The binder covers a patch of PurS, a subunit of phosphoribosylformylglycinamidine synthase, made up of one face of a helix, the loop leading into it and a second loop nearby. The binder is a helical miniprotein of 90 residues. Every structure and binding effect described here is computed, not measured.

Target: MSTIVVEVMPKAELLDPQGKAVAGALSRIGKGQFSGVRVGKRFELTVDGPIDDATRAAVREIADEILSNSVIEDVVGIHYPDEAGA

Starting binder: SLGEIEEGVDSFERAAIKLKKTGSKKYMDMTADLYQKTLEMAFPSDEEKKEIDKEVQVKRGEKDPKKFIKIADSMLADLKFVLGVLIATQ

Co-folded model of the target and the binder:
């Protein structure tokens, strides 16, 4: 079994309210050296079979259509950590 | 108070269950209204309000009905996260 990682972030040009709330909290507790915080999603997909080209194409489609909302988010990474040279 | 606002968001979420089933555009519009008002309370400066309005405008502008519930659910998740952080760190 192998793990595929998909990382999704809010679009950089849009407000990230979760990140803004965290940054404000850090400032309130005296850890205000951080000028910003951004919060995203990490998806870990488990595959029972080999990762072939069809699987890679399916992952790209799933990332764009299911795991992210392309209006407000970007897919910023798709990784295959169990592969040689990963 | 933050507690009263959090209770209002929870009450809206419970009431919206039926709305999700019968009117996805109405669900998105009502969620966006709550989202904007709540974020403006949390981030009240004029510059912050401009940023909030820009983001909300992008979300409200979605035309594909298949995306309405997903966007609205995302807005509610953001509100719950924001309120949770504010309450935990006040």
């Amino acid at each position: 079994m192998s793990t595929i990682v998909v990382e999704v972030m809010p679009k950089a040009e849009l407000l990230d309210p979760q990140g803004k709330a965290v940054a404000g909290a850090l400032s309130r507790i005296g850890k205000g050296q951080f000028s910003g915080v951004r919060v995203g999603k990490r998806f870990e997909l488990t595959v029972d079979g080999p990762i072939d080209d069809a699987t890679r194409a399916a992952v790209r489609e799933i990332a764009d259509e299911i795991l992210s909302n392309s209006v407000i988010e970007d897919v910023v990474g798709i990784h295959y950590p169990d592969e040689a040279g990963a | 108070s933050l507690g009263e606002i959090e209770e209002g968001v929870d009450s809206f979420e419970r009431a919206a269950i039926k709305l999700k089933k019968t009117g996805s555009k109405k669900y998105m519009d009502m969620t966006a209204d709550l989202y904007q008002k709540t974020l403006e309370m949390a981030f009240p400066s004029d510059e912050e309000k401009k940023e909030i309005d820009k983001e909300v405008q992008v979300k409200r502008g979605e035309k594909d009905p298949k995306k309405f519930i997903k966007i609205a659910d995302s807005m509610l998740a953001d509100l719950k996260f924001v309120l949770g952080v504010l309450i935990a760190t006040q």

At the start, binder F81, V82, V85 and T89 in helix 4 lie along the target helix that runs from P17 to R28, and binder L39 and F43 cover its near end. Binder helix 3 passes target K20, L15, L14 and I72. Each design is compared with the parent sequence, meaning the best one so far, and all replacements are in the binder.

Q: E48, in binder helix 3, rests against target K20 and forms a salt bridge with it. What does E48D do?

A: Predicted binding is about the same, and the parent sequence stays. D48 keeps both interactions, so the shorter acid appears to reach the lysine well enough.

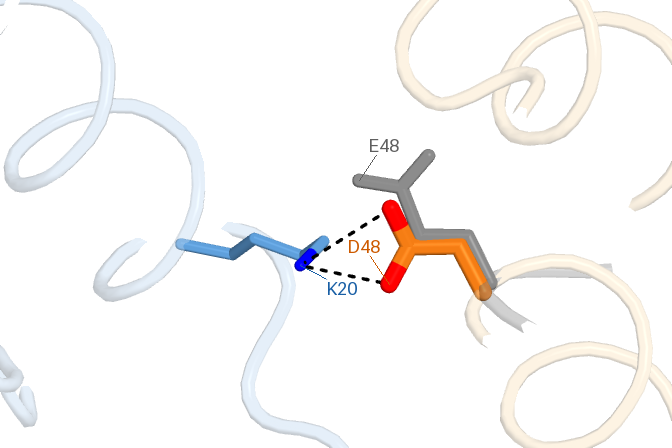
E48D beside target K20, with the old side chain in gray, the new one in orange and the target in blue. These views use one predicted model apiece and draw its polar contacts as dashes; the text goes by what most predictions agree on, which may be fewer bonds.

Q: E62, in a binder loop, only grazes target V71. How does E62F compare?

A: The model finds little difference, and E62 is retained. F62 settles against target V71, while binder K70 loses a hydrogen bond to the backbone of target S68. The gain and loss may offset each other.

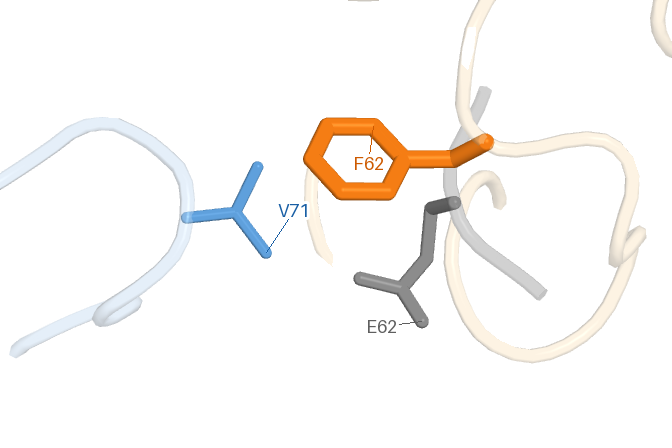
E62F with target V71.

Q: Binder loop residue F43 lies against target K20 and A21. What follows from F43Q?

A: It is expected to hurt greatly and is dropped. Q43 makes no lasting target contact. Binder Y35 gains target P17, but binder V58 leaves target L14 and the bond to target S68 is lost. The ring probably supplies a nonpolar cover that a flexible, polar glutamine cannot.

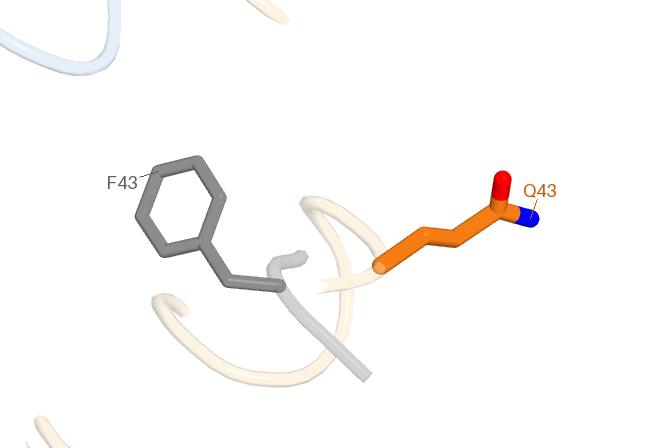
F43Q, with the old binder laid onto the new pose.

Q: S74, in binder helix 4, scarcely reaches target I72. What is the effect of S74Q?

A: This design outperforms in silico and becomes the parent sequence. Q74 lies against target I72 and hydrogen-bonds to target K41. Binder E51 also meets target L15, though binder K70 loses its bond to target S68. The longer side chain seems to span a gap that serine leaves open.

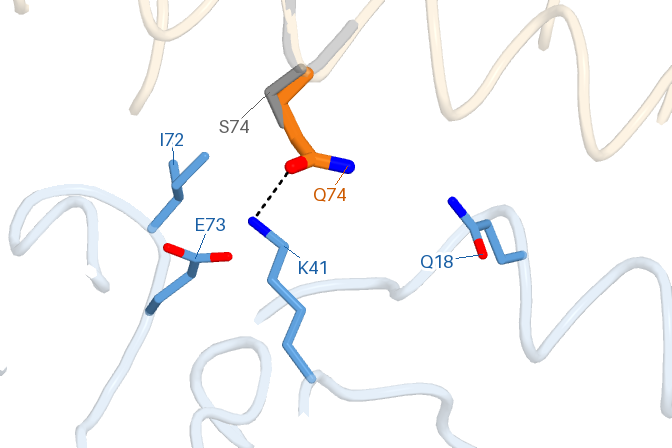
S74Q among target Q18, K41, I72 and E73.

Q: F81, in binder helix 4, covers target Q18 and V22. How does F81S fare?

A: It is less likely to bind, by the model, so F81 stays. S81 touches target Q18 but not V22, and the hydrogen bonds from binder Q74 and D78 to target K41 and Q18 disappear. The large ring may both bury the valine and steady its neighbors.

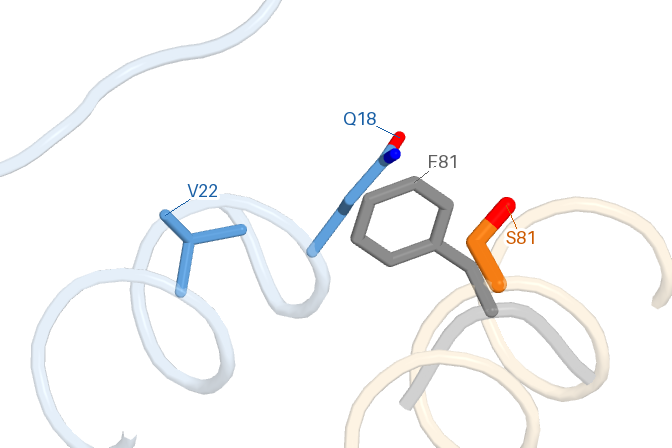
F81S with target Q18 and V22.

Q: Binder E48 pairs with target K20, and binder F81 sits on target Q18 and V22. What happens with E48R and F81Y together?

A: The pair underperforms badly in silico and is discarded. The model cannot place the binder reliably, so no new contacts can be read. Arginine may repel target K20, or the tyrosine hydroxyl may fit poorly, but this design cannot separate the two.

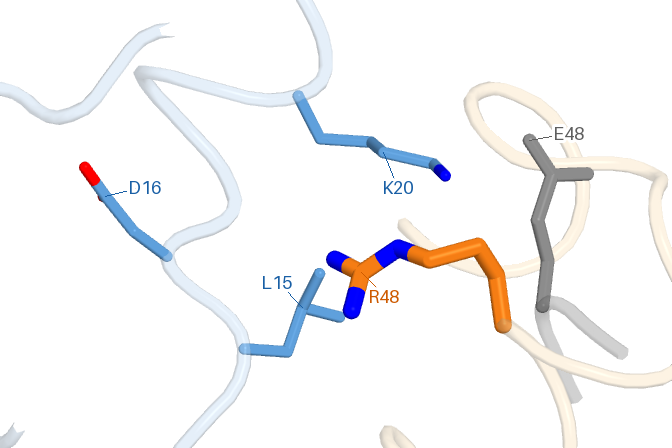
E48R laid onto the earlier design's pose, with target L15, D16 and K20.

Q: What does E48Y alone do at the helix 3 position that forms the salt bridge to target K20?

A: It is expected to make little difference, and E48 remains. Y48 still leans on target K20, without the charge pairing. The salt bridge therefore looks dispensable, at least when a ring can lie along the lysine's carbon chain.

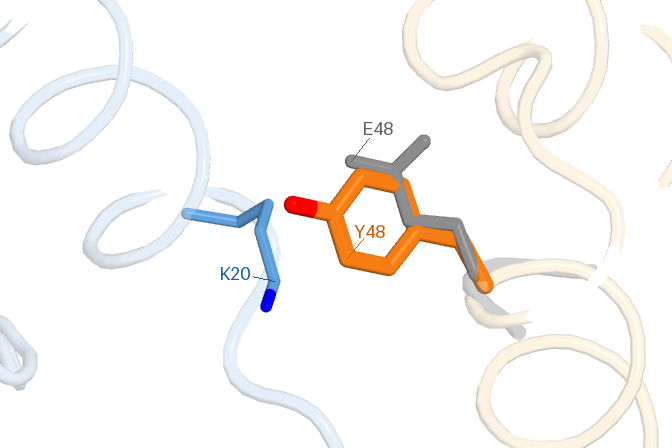
E48Y with target K20.

Q: E55, in binder helix 3, now only brushes target L14, L15 and P17. How does E55L compare?

A: It is expected to help and joins the parent sequence. L55 nestles against target L14 and P17, and binder F43 also reaches that proline. Binder Q74 trades target K41 and I72 for a hydrogen bond to target E73. This largely nonpolar patch probably accommodates leucine more readily than a carboxylate.

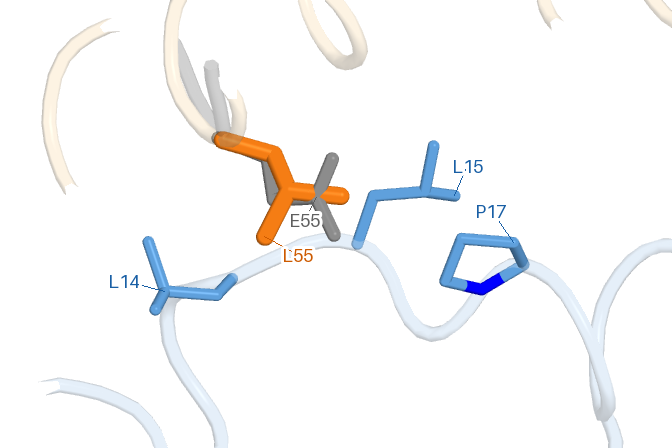
E55L with target L14, L15 and P17.

Q: In helix 3, binder E48 pairs with target K20, while binder L55 contacts target L14 and P17. What comes of E48K with L55K?

A: By the model, this design is far less likely to bind, and neither replacement is kept. No dependable bound arrangement emerges. As in the design containing E48R, a positive charge is placed by target K20, which suggests repulsion, although L55K could contribute.

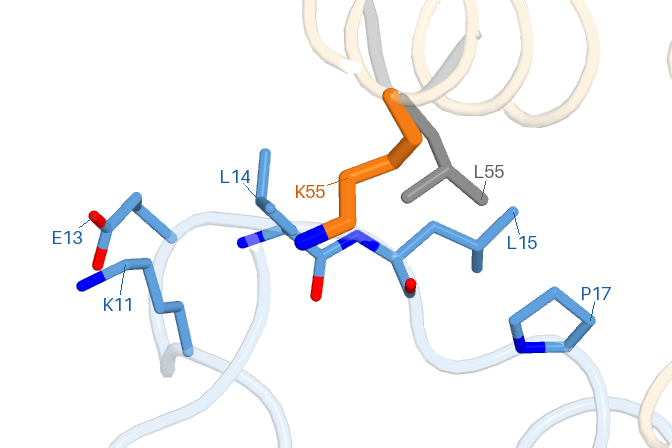
L55K laid onto the earlier design's pose, with target K11, E13, L14, L15 and P17.

Q: A77, in binder helix 4, makes marginal contact with target Q18. What does A77E change?

A: The prediction hardly moves, and the parent sequence stands. E77 is just as loosely associated with target Q18, so the added length and charge apparently find no partner.

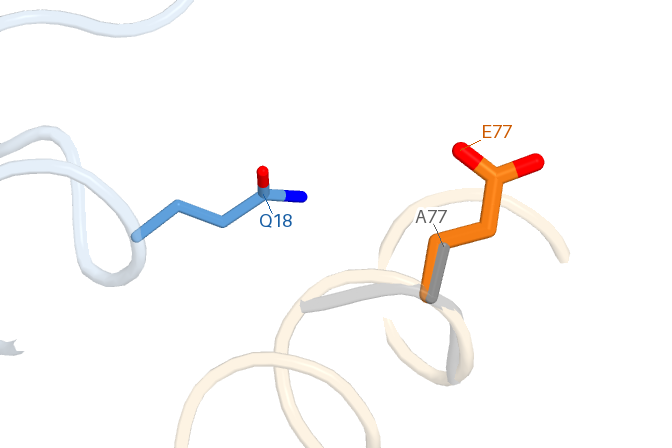
A77E with target Q18.

Q: Binder K59 in helix 3 rests on target I72, and binder Q74 in helix 4 hydrogen-bonds to target E73. How do K59I and Q74L fare together?

A: The design is more likely to bind, by the model, and both replacements carry forward. L74 fits against target N69 and I72, while I59 only skims that isoleucine. Binder I52 and I71 gain target L15 and V71, respectively, though binder D78 comes near the like-charged target D16. Better nonpolar packing on the loops is a plausible reason, but neither replacement can be credited alone.

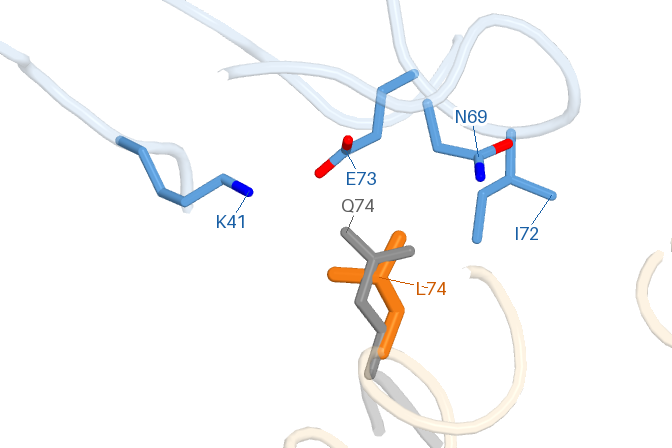
Q74L among target K41, N69, I72 and E73.

Q: Binder L55 still sits against target L14 and P17. What does L55K do by itself?

A: It performs about equally in silico, and L55 stays. K55 hydrogen-bonds to the backbone of target L15, which may compensate for the leucine's packing. The earlier gain from E55L may thus owe much to removing the acid. The result also points toward E48K as the main liability in the double lysine design, although the parent sequence has since changed.

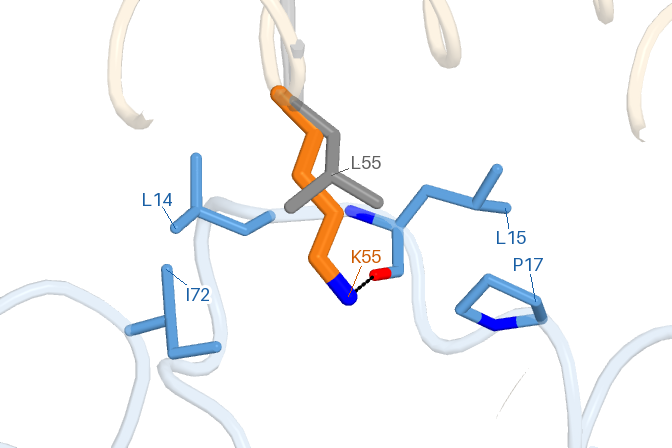
L55K with target L14, L15, P17 and I72.

Q: Y35, in binder helix 2, lies at the fringe of target P17. What is the effect of Y35F?

A: Expected binding is essentially unchanged, so the replacement is not adopted. F35 touches the proline just as lightly, and binder E51 gains a salt bridge to target K20. The hydroxyl seems to contribute little.

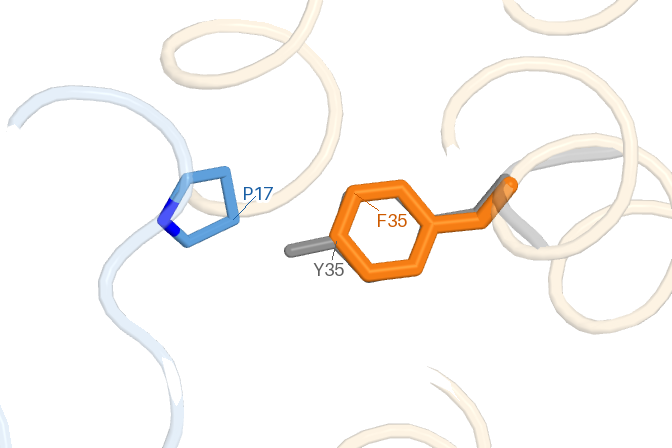
Y35F with target P17.

Q: Y35A removes the whole ring from that same glancing contact with target P17. How does it compare?

A: The model rates it level with the parent sequence, which is retained. A35 has no stable target contact, and binder F43 loses target P17, while binder E51, L55 and D78 gain contacts. Position 35 appears peripheral to the interface.

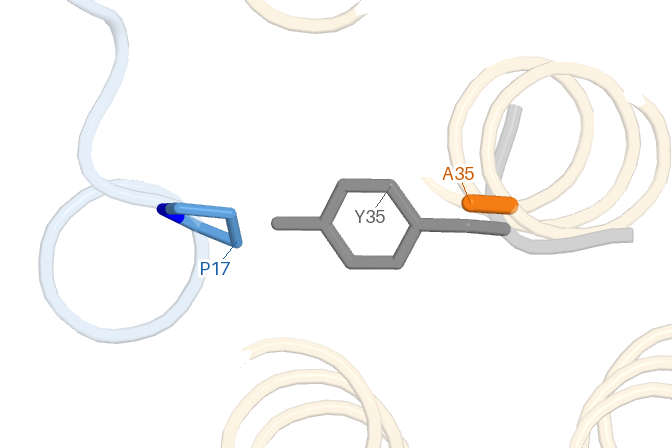
Y35A with target P17.

Q: V58, in binder helix 3, contacts target L14. What follows from V58F?

A: It is expected neither to help nor to hurt, and V58 stays. F58 meets the same leucine. Binder I71 gains target N69, while binder I52 loses target L15. There seems to be room for a ring but little reward for it.

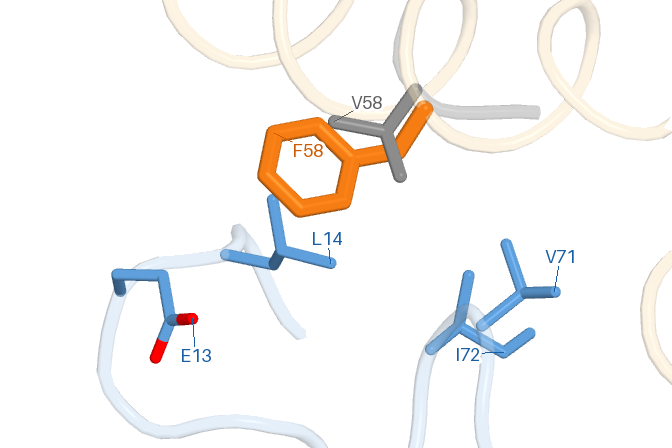
V58F among target E13, L14, V71 and I72.

Q: Binder loop residue F43 covers target P17, K20 and A21, and binder I59 in helix 3 lightly touches target I72. What happens with F43Y and I59D?

A: Together they are expected to hurt severely and are set aside. Y43 keeps only target K20, D59 remains at the edge of target I72, and binder I52 loses target L15. A hydroxyl may disturb the nonpolar fit at 43, and an acid may be unwelcome at 59. Their shares of the loss are unknown.

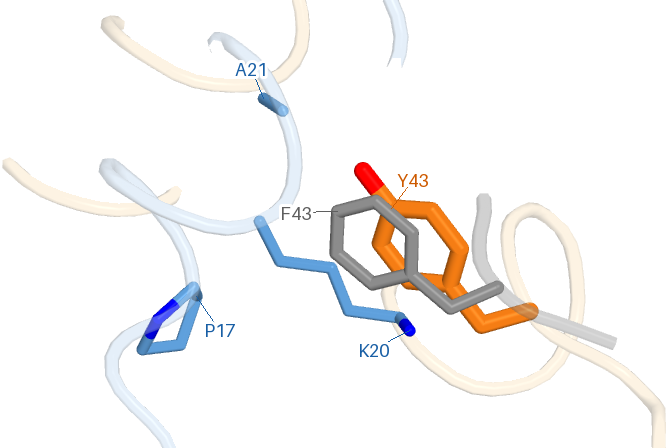
F43Y with target P17, K20 and A21.

Q: V82, in binder helix 4, sits against target P17 and A21. How does V82K fare?

A: It underperforms by a wide margin in silico, so V82 remains. K82 keeps target A21, loses the proline and approaches the positive target R28. Binder F43 loses the proline too. A long, charged side chain probably disrupts this compact nonpolar contact and adds repulsion.

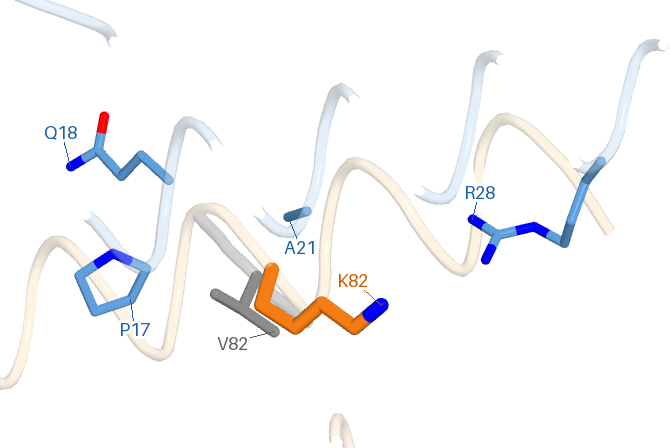
V82K with target P17, Q18, A21 and R28.

Q: Binder L55 in helix 3 lies on target L14 and P17, while binder K67 in helix 4 just reaches target N69. What do L55E and K67L do together?

A: The design is much less likely to bind, by the model, and is not kept. E55 only grazes target L14, L15 and P17, and L67 does little more than approach target N69 and V71. New hydrogen bonds from binder K70 to the target backbone at E65 and S68 do not make up the difference. The earlier E55L result makes the restored acid a likely cause, but K67L is not tested alone.

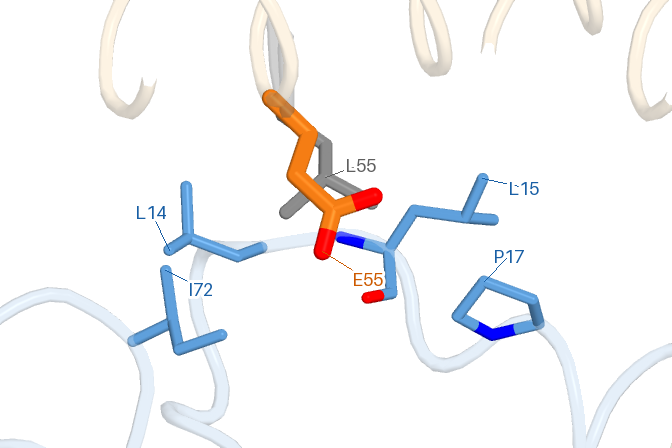
L55E with target L14, L15, P17 and I72.

Q: Binder I5 in helix 1 has no persistent target contact, while binder T89 in helix 4 touches target A25 and hydrogen-bonds to target R28. What comes of I5V with T89S?

A: Predicted binding holds about level, and the parent sequence is unchanged. V5 stays off the target, and S89 preserves both interactions, suggesting that threonine's methyl group is not needed.

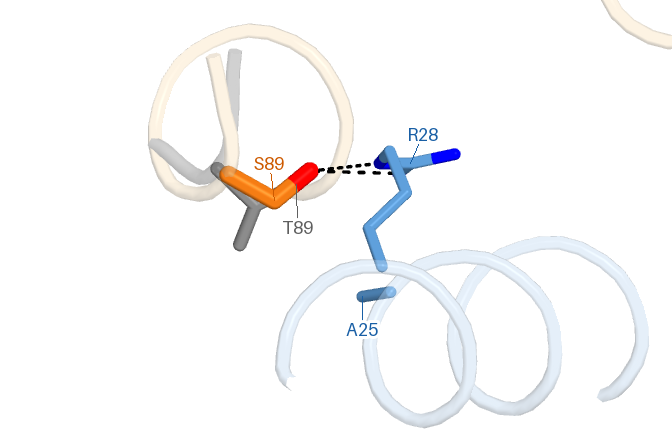
T89S with target A25 and R28.

The best design overall carries E55L, K59I and S74L, the last reached by way of glutamine. It far outperforms the starting binder in silico, and its interface is predicted with confidence.

Final binder: SLGEIEEGVDSFERAAIKLKKTGSKKYMDMTADLYQKTLEMAFPSDEEKKEIDKLVQVIRGEKDPKKFIKIADLMLADLKFVLGVLIATQ

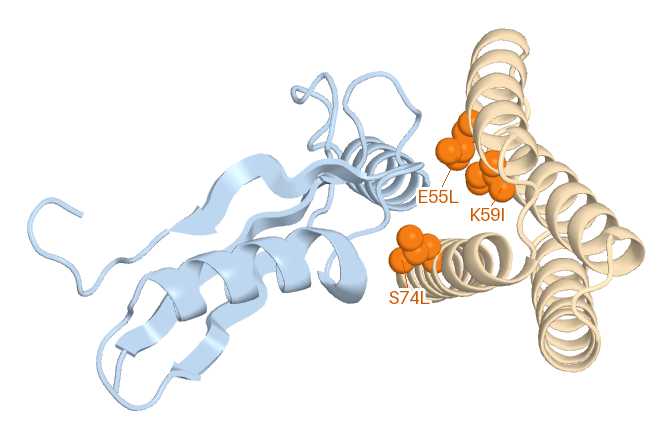
The final complex, with the target in pale blue, the binder in pale orange and the side chains that differ from the start as orange spheres.

The predictions favor a nonpolar core over target P17, A21 and V22, with phenylalanine at binder positions 43 and 81 and a compact hydrophobic residue at 82, flanked by binder L39 and V85. Binder D78 and T89 add hydrogen bonds to target Q18 and R28, and serine also serves at 89. On the target loops, the model favors a side chain at binder position 74 long enough to reach target I72, with the best result from leucine combined with I59. At binder position 55, beside target L14 and P17, leucine is preferred to glutamate, and lysine does about as well as leucine.

The predictions argue against glutamine at binder position 43, serine at 81, lysine at 82, an acid at 55 and the combination of F43Y with I59D. Binder position 48 accepts either acid or tyrosine, but a positive charge facing target K20 is probably best avoided, though that evidence comes only from paired replacements. Binder positions 35, 58, 62 and 77 tolerate the replacements tried, with little change in expected binding.